# Side-chain substitutions in a helical minibinder against ArdA

A loop tyrosine, flanked by an isoleucine and a glutamate, is the landmark of the site studied here on the antirestriction protein ArdA from Paenibacillus flagellatus. The binder is a helical miniprotein of 93 residues. The effect of each substitution is inferred from a prediction of how well the two chains fit together, so structures and outcomes alike are computed rather than measured.

Target sequence: MVEIKVYISNLAKYNDGELVGDWITLPTDSEILESFIEKILGEDDEYAIHDYEAFFSIYEFDNPYKLNELLQQLKSYDSRLIQSLFYNLSSLEDVLRVLGSGEYSCYYDMESMQDVGL

Starting binder sequence: NKLQEEKKEVKMEIEKVQEVLRRLRRIYRRLIKLLKKLKKKLKDDDDDDEELKYQIKQLEKMLRIVREALKKVREILKELKKELEEVEEKINQ

The predicted pose of the binder on its target:
């Protein structure tokens, strides 16, 4: 099971020199994520991902709702397989597409052959 | 292809700069939290701790330095994203 952590920051407060934000673990219920972000935003309307703990890079303006949705769909797959596929594909969307098609044994064999030399 | 190679190089630089920005933001969060803690302690101790006042002043100087670094790194990132946009436009011609 793959879990990541992201720090969601209120940009208006950040730009004013205030630290309003918190960590959340993904995947989680979409309603929980929505309430979490609404609470951080209050009356403001812009947030960003200012930090993360994940095996892949997460950029400041990546959509945490999209990340959550992708991770929800990846929940049933082995985390080692997910990471192996990501190493070759560099996209969670592509990882999910390959997992759904069942063609991941080809990528698994290719990565193993390349890694042996290291 | 020369343009595709240039695109990859610019993307790699963007990733490096984004990592620097993330690290600076982590330092900034630590400094802001520490500053709040020290200011609360100063209020609780009746405002007469000169060593604490000095520490707060030094921390505020450090925050200005970090804010300037954040600004410069964000400017570099903005220019790199513009460069990537220009390379992608040339590829699509």
């Amino acid at each position: 099971m793959v879990e990541i952590k992201v720090y969601i920051s209120n940009l208006a407060k950040y730009n004013d020199g205030e630290l309003v934000g918190d960590w959340i673990t993904l995947p989680t219920d979409s309603e929980i994520l929505e309430s979490f972000i609404e609470k951080i935003l209050g009356e403001d309307d812009e947030y960003a991902i200012h930090d993360y703990e994940a095996f892949f890079s997460i950029y400041e303006f990546d959509n945490p709702y999209k990340l959550n949705e992708l991770l929800q769909q990846l929940k049933s797959y082995d985390s080692r397989l997910i990471q192996s596929l990501f190493y070759n594909l560099s996209s969670l969307e592509d990882v999910l597409r390959v997992l759904g098609s069942g063609e991941y044994s080809c990528y698994y064999d290719m990565e193993s052959m390349q890694d042996v030399g290291l | 292809n020369k343009l595709q190679e240039e695109k990859k190089e610019v993307k790699m630089e963007i990733e490096k700069v984004q990592e620097v920005l993330r690290r600076l933001r982590r330092i900034y969060r630590r400094l802001i939290k520490l500053l709040k803690k020290l200011k609360k302690k100063l209020k609780d101790d009746d405002d007469d701790d000169e060593e604490l006042k000095y520490q707060i002043k030094q921390l505020e100087k450090m925050l200005r330095i970090v804010r300037e670094a954040l600004k410069k790194v964000r400017e570099i990132l903005k220019e790199l994203k513009k460069e990537l946009e220009e390379v992608e436009e040339k590829i699509n011609q």

The landmark is target Y59, which shares its loop with S57, I58, E60 and F61. The site also includes the strand residues Y7, H50, D51 and Y52, the helix residue Y14, and a loop carrying G17, E18 and L19.

The starting binder meets this surface with its first helix. Binder E15 and Q18 contact target Y59, binder R22, R26 and R29 form salt bridges with target D51, and binder R25 pairs with target E60. Farther along, binder Y28 rests on target Y14, and binder I32 and K33 lie against target L19.

Each mutant is built on, and compared with, the best design so far, called the working design. All substitutions are in the binder.

## Q to I at position 18

Changing Q to I at position 18, in the first helix, is predicted to disfavor binding. The glutamine lies against target Y59, but the mutant cannot be placed reliably on the target, so its contacts are unknown. Isoleucine is branched near the backbone and has no side-chain hydrogen-bonding groups, and either property may suit this loop poorly. The starting binder remains the working design.

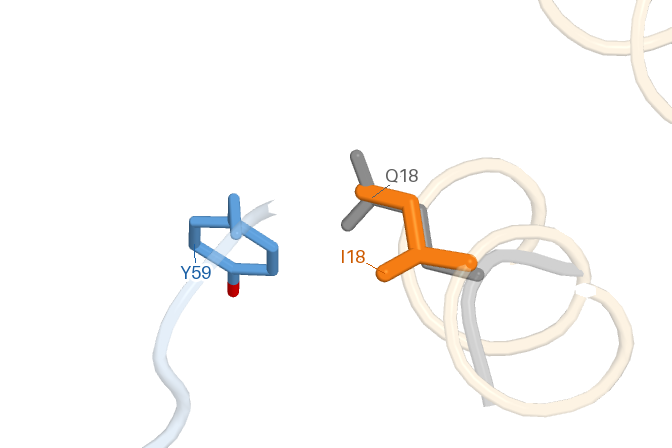
Q to I at position 18 near target Y59, with the mutant laid onto the earlier pose; in the close-ups the old side chain is gray, the new one orange and target residues blue. Here and below, any dashes link polar atoms that lie close in one sampled model; the text counts only contacts that most of the models share.

## R to F at position 25

The predicted consequence of R to F at position 25 is a gain in complex formation. The arginine, in the first helix, lies against target H50 and E60 and forms a salt bridge with the latter. Phenylalanine gives up that bridge, stays in contact with both residues and also reaches target Y14. A flat ring probably fills the space beside these aromatic side chains better than a flexible, charged chain does.

Elsewhere, binder Q18 gains a hydrogen bond to target S57, binder R29 gains one to the backbone of target H50, and binder L77 meets target Y59. F25 enters the working design.

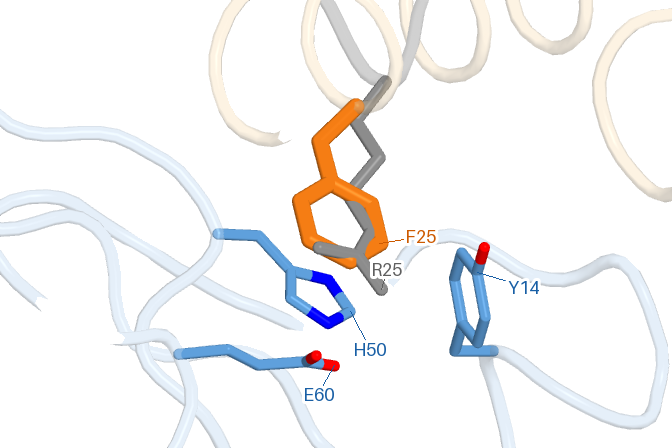
R to F at position 25, shown with target Y14, H50 and E60.

## R to S at position 22

Substituting R to S at position 22 makes the binder far less sticky toward the target in the prediction. From the first helix, the arginine extends across target D51 and Y52 and pairs with the D51 carboxylate. No dependable bound arrangement emerges for the mutant. Serine is probably too short to cover this part of the strand, although the mutant does not separate loss of bulk from loss of charge. R22 stays.

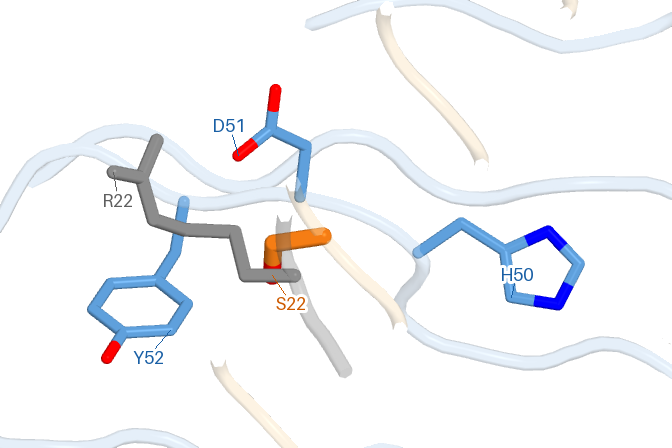
R to S at position 22, shown with target H50, D51 and Y52.

## K to S at position 81

Against the working design, K to S at position 81 gives much weaker predicted binding. The lysine belongs to the second helix and leans on target Y59, while the placement of the serine mutant is too uncertain to interpret. Serine is shorter and less favorable to helices, so the cost might involve the binder's own structure. The contacts alone do not explain so large a drop. K81 is retained.

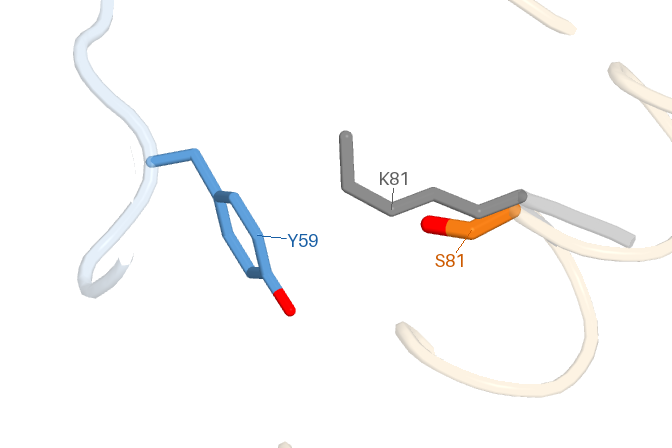
K to S at position 81 near target Y59, with the mutant laid onto the earlier pose.

## Q to N at position 18

Following Q to N at position 18, predicted binding is enhanced. Glutamine hydrogen-bonds to target S57, whereas asparagine, one methylene shorter, bonds to the backbone of target I58. Both lie against target Y59. The shorter amide appears better matched to the loop backbone, an interaction that isoleucine's side chain could not offer.

The surroundings of target Y59 also change, with binder I14 moving into contact as binder L77 and K81 withdraw. The K81 contact is therefore dispensable in this setting. N18 is carried forward.

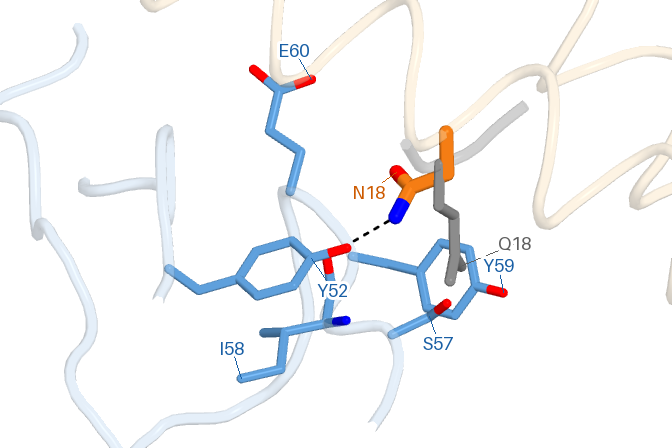
Q to N at position 18, shown with target Y52, S57, I58, Y59 and E60.

## E to W at position 15

Changing E to W at position 15 strongly disfavors binding in the model. By this stage the glutamate, in the first helix, only grazes target S57 and Y59. Tryptophan settles against Y59, and new contacts form between binder I14 and target F61, binder N18 and the backbone of target E60, and binder L21 and E60. Binder F25, however, loses touch with E60.

The bulky ring may shift the helix away from a better fit. Added contacts evidently do not ensure a better prediction, and E15 stays.

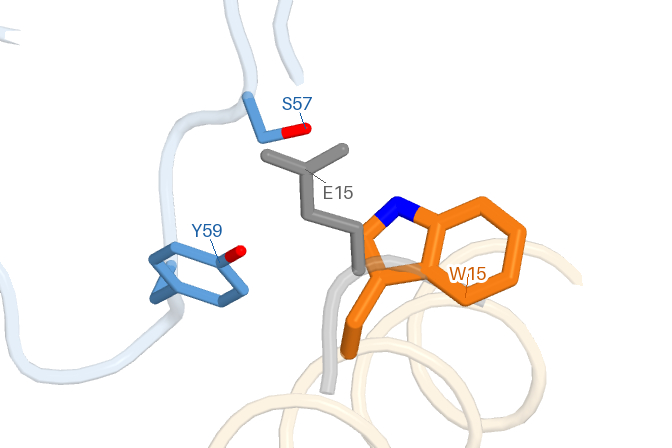
E to W at position 15, shown with target S57 and Y59.

## I to L at position 32

For I to L at position 32, the model shows essentially no difference in complex formation. Both side chains project from the first helix onto target L19. They are hydrophobic isomers, and this contact seems indifferent to where the chain branches. The working design keeps I32.

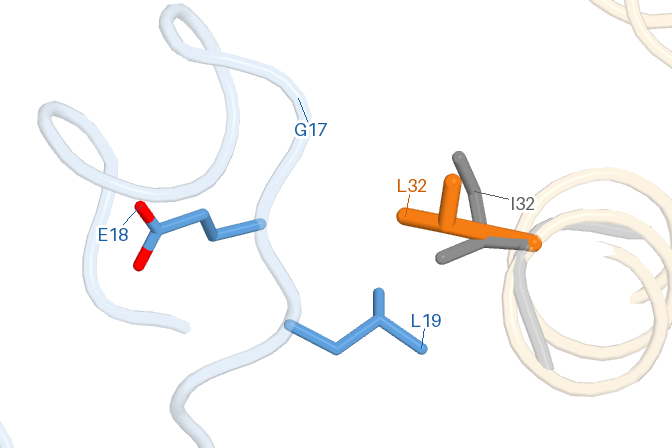
I to L at position 32, shown with target G17, E18 and L19.

## L to D at position 21, I to M at position 32 and R to M at position 74

Together, L to D at position 21, I to M at position 32 and R to M at position 74 leave the binder much less sticky in the prediction. In the first helix, L21 only skims target E60, and aspartate puts a negative charge close to that carboxylate. M32 keeps the contact with target L19 and extends to target E18. In the second helix, M74 still touches E60 but cannot form the salt bridge that R74 makes.

Binder F25 leaves E60 and gains target Y7 and L19. Binder R29 loses its contact and salt bridge with target D51, while binder R26 moves against that residue. Poorer charge matching around E60 is a plausible cause, but no substitution is tested alone. None is kept.

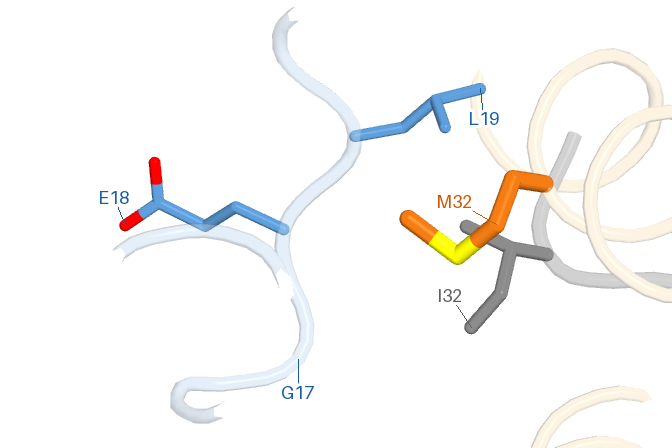
I to M at position 32, shown with target G17, E18 and L19.

## F to Y at position 25

Relative to the working design, F to Y at position 25 gives about equivalent predicted binding. Tyrosine keeps the ring contacts with target Y14, H50 and E60 and adds hydrogen bonds to H50 and E60. Binder R67 also bonds to the backbone of target Y14. The new bonds may only repay the cost of taking polar groups out of water, which would leave the ring as the main contribution. F25 stays.

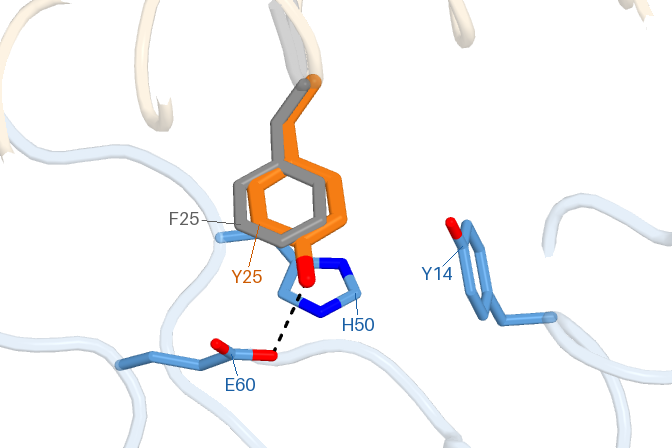
F to Y at position 25, shown with target Y14, H50 and E60.

## K to N at position 36

After K to N at position 36, predicted binding is practically unaltered. The lysine, late in the first helix, brushes target E18 and L19, and asparagine makes no lasting contact. This position appears to lie at the rim of the interface, where a nearby opposite charge adds little. K36 is retained.

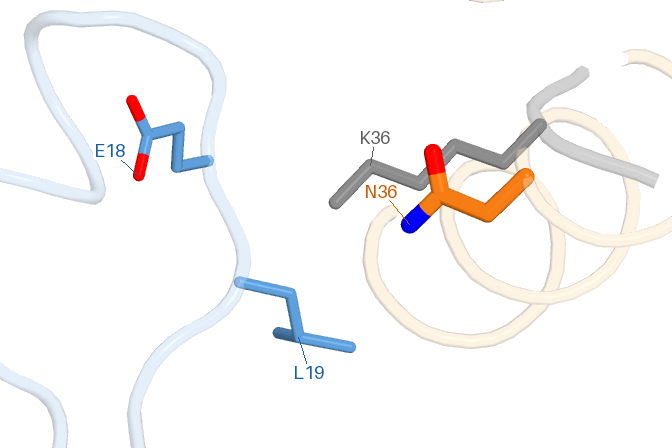
K to N at position 36, shown with target E18 and L19.

## R to M at position 22

Changing R to M at position 22 is predicted to favor binding. Methionine gives up the salt bridge with target D51, keeps the contact with target Y52 and gains target H50 and Y59. Its long, flexible, nonpolar chain seems well suited to the space among these rings. Taken with the serine mutant, this suggests that the position needs reach and packing surface more than charge. M22 joins the working design.

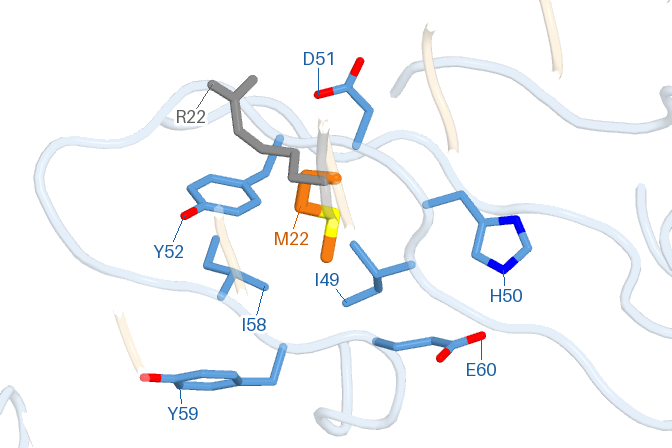
R to M at position 22, shown with target I49, H50, D51, Y52, I58, Y59 and E60.

## F to T at position 25

With F to T at position 25, the computed result is a loss in complex formation. Threonine touches target H50 and hydrogen-bonds to its backbone, but reaches neither target Y14 nor E60. Binder L21 moves against E60, and binder R29 no longer lies closely on target D51. The new bond apparently cannot replace the broad surface that phenylalanine or tyrosine supplies. F25 stays.

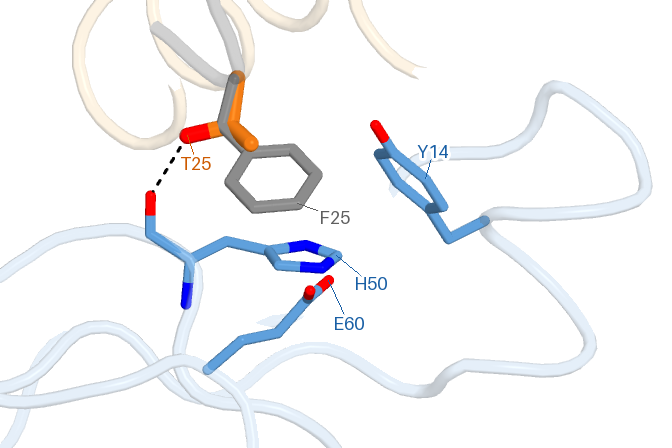
F to T at position 25, shown with target Y14, H50 and E60.

## Y to F at position 28, L to K at position 35 and L to V at position 70

Combining Y to F at position 28, L to K at position 35 and L to V at position 70 yields a binder predicted to be stickier. In the first helix, F28 keeps the tyrosine's contact with target Y14 and adds target G17 and E18, while position 35 has no persistent target contact as either residue. In the second helix, V70 only grazes Y14, as leucine does. Binder R26 also settles against target D51, and binder R67 against Y14.

Removing the hydroxyl may let the ring sit closer to the loop, but the gain cannot be assigned to any one substitution. All three are carried forward.

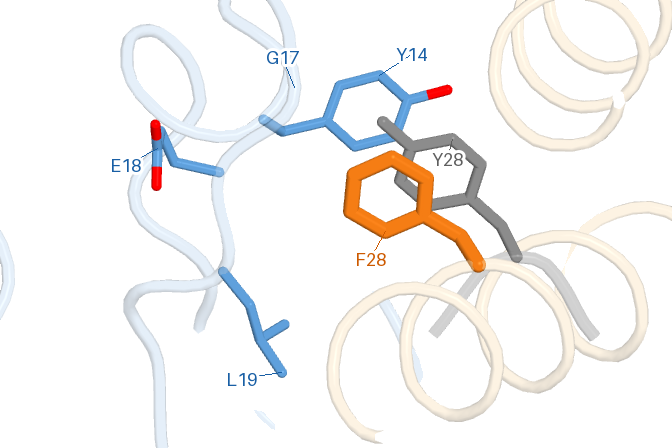
Y to F at position 28, shown with target Y14, G17, E18 and L19.

## E to N at position 15, R to L at position 29 and L to E at position 77

Compared with the working design, the mutant with E to N at position 15, R to L at position 29 and L to E at position 77 is predicted to bind far more weakly. Binder N15 forms a hydrogen bond to target Y59, which the glutamate only brushes, and position 77 in the second helix remains at the fringe of that ring. R29, in the first helix, spans target Y7, L19 and D51, with a salt bridge to D51 and a hydrogen bond to the H50 backbone. Leucine retains only the L19 contact.

Binder F28 loses target E18 and binder K33 loses L19, while binder L21 gains target E60 and binder R67 gains target N15. Removal of the arginine's network is the likeliest cause, though it is not isolated. All three substitutions are dropped.

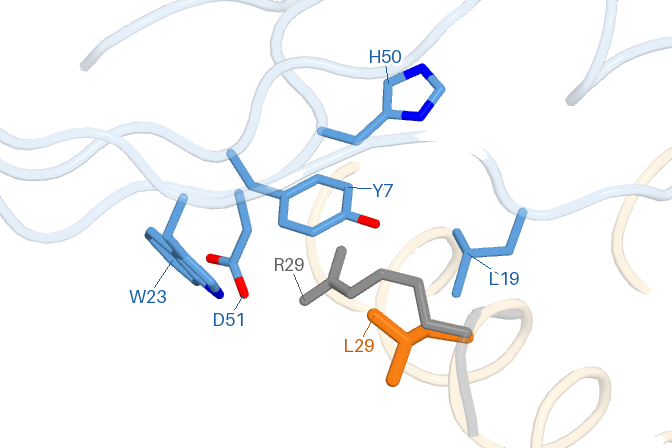
R to L at position 29, shown with target Y7, L19, W23, H50 and D51.

## N to A at position 18, M to I at position 22 and R to E at position 67

Following N to A at position 18, M to I at position 22 and R to E at position 67, predicted binding is sharply reduced. The model finds no trustworthy placement, so only the former contacts are known. Alanine lacks the amide that bonds to the target I58 backbone. Isoleucine is shorter and more rigid than the methionine lying among target H50, Y52 and Y59. Glutamate reverses the charge of a second-helix residue resting on target Y14, at an already acidic site. Any of these could contribute, and none is adopted.

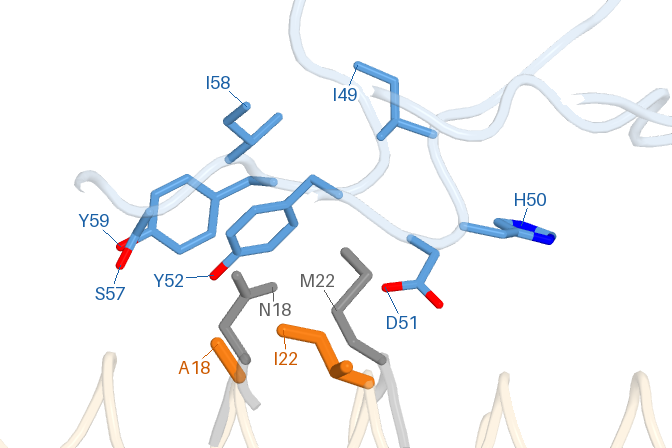
M to I at position 22 and N to A at position 18, laid onto the earlier pose with target I49, H50, D51, Y52, S57, I58 and Y59.

## L to K at position 21

Changing L to K at position 21 has a roughly neutral influence on predicted binding. Leucine makes only glancing contact with target E60, whereas lysine lies against it and forms a salt bridge. Binder K33 meanwhile loses target L19. That loss may offset the bridge, or a further positive partner may add little where binder R74 already pairs with E60. L21 stays.

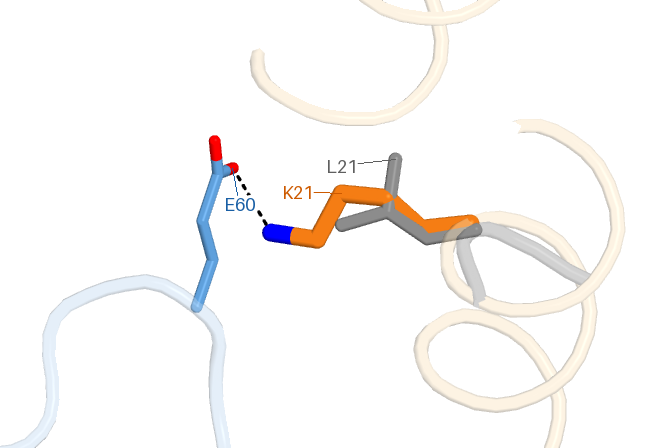
L to K at position 21, shown with target E60.

## The final design

The best design overall carries Q to N at position 18, R to M at position 22, R to F at position 25, Y to F at position 28, L to K at position 35 and L to V at position 70. Its predicted binding is far better than that of the starting binder, and its interface is modelled with confidence.

Final binder sequence: NKLQEEKKEVKMEIEKVNEVLMRLFRIFRRLIKLKKKLKKKLKDDDDDDEELKYQIKQLEKMLRIVREAVKKVREILKELKKELEEVEEKINQ

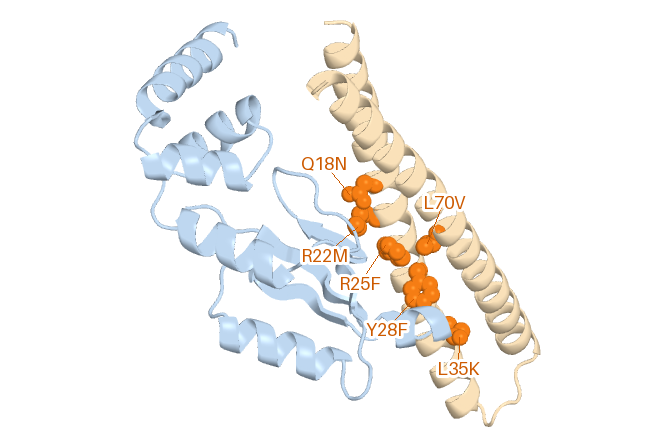
The whole final complex, with the target pale blue, the binder pale orange and side chains that differ from the start as orange spheres.

## What the predictions favor at this site

The predictions favor a first helix with uncharged side chains against the target's aromatic residues. Position 18 does best with a short amide that bonds to the target I58 backbone beside Y59, which binder I14 also covers. Position 22 favors a long, flexible, nonpolar chain among target H50, Y52 and Y59. Position 25 favors an aromatic ring, F or Y, spanning target Y14, H50 and E60. F28 extends this surface toward target G17 and E18, although its individual benefit is unproven, and either I or L at position 32 serves against target L19.

Positive residues complete the modelled interface. Binder R26 and R29 pair with target D51, and binder R74 with target E60. R29 also bonds to the target H50 backbone, while binder K33 and R67 rest on target L19 and Y14, respectively.

The predictions argue against small side chains at positions 22 and 25, isoleucine at 18, tryptophan at 15 and serine at 81. With less certainty, because the evidence comes from combined substitutions, they also discourage removing R29 or R74 and placing negative charge beside target E60. Extra hydrogen bonds or salt bridges alone bring little predicted benefit here, while the single substitutions that help appear to match side-chain length and shape to the target.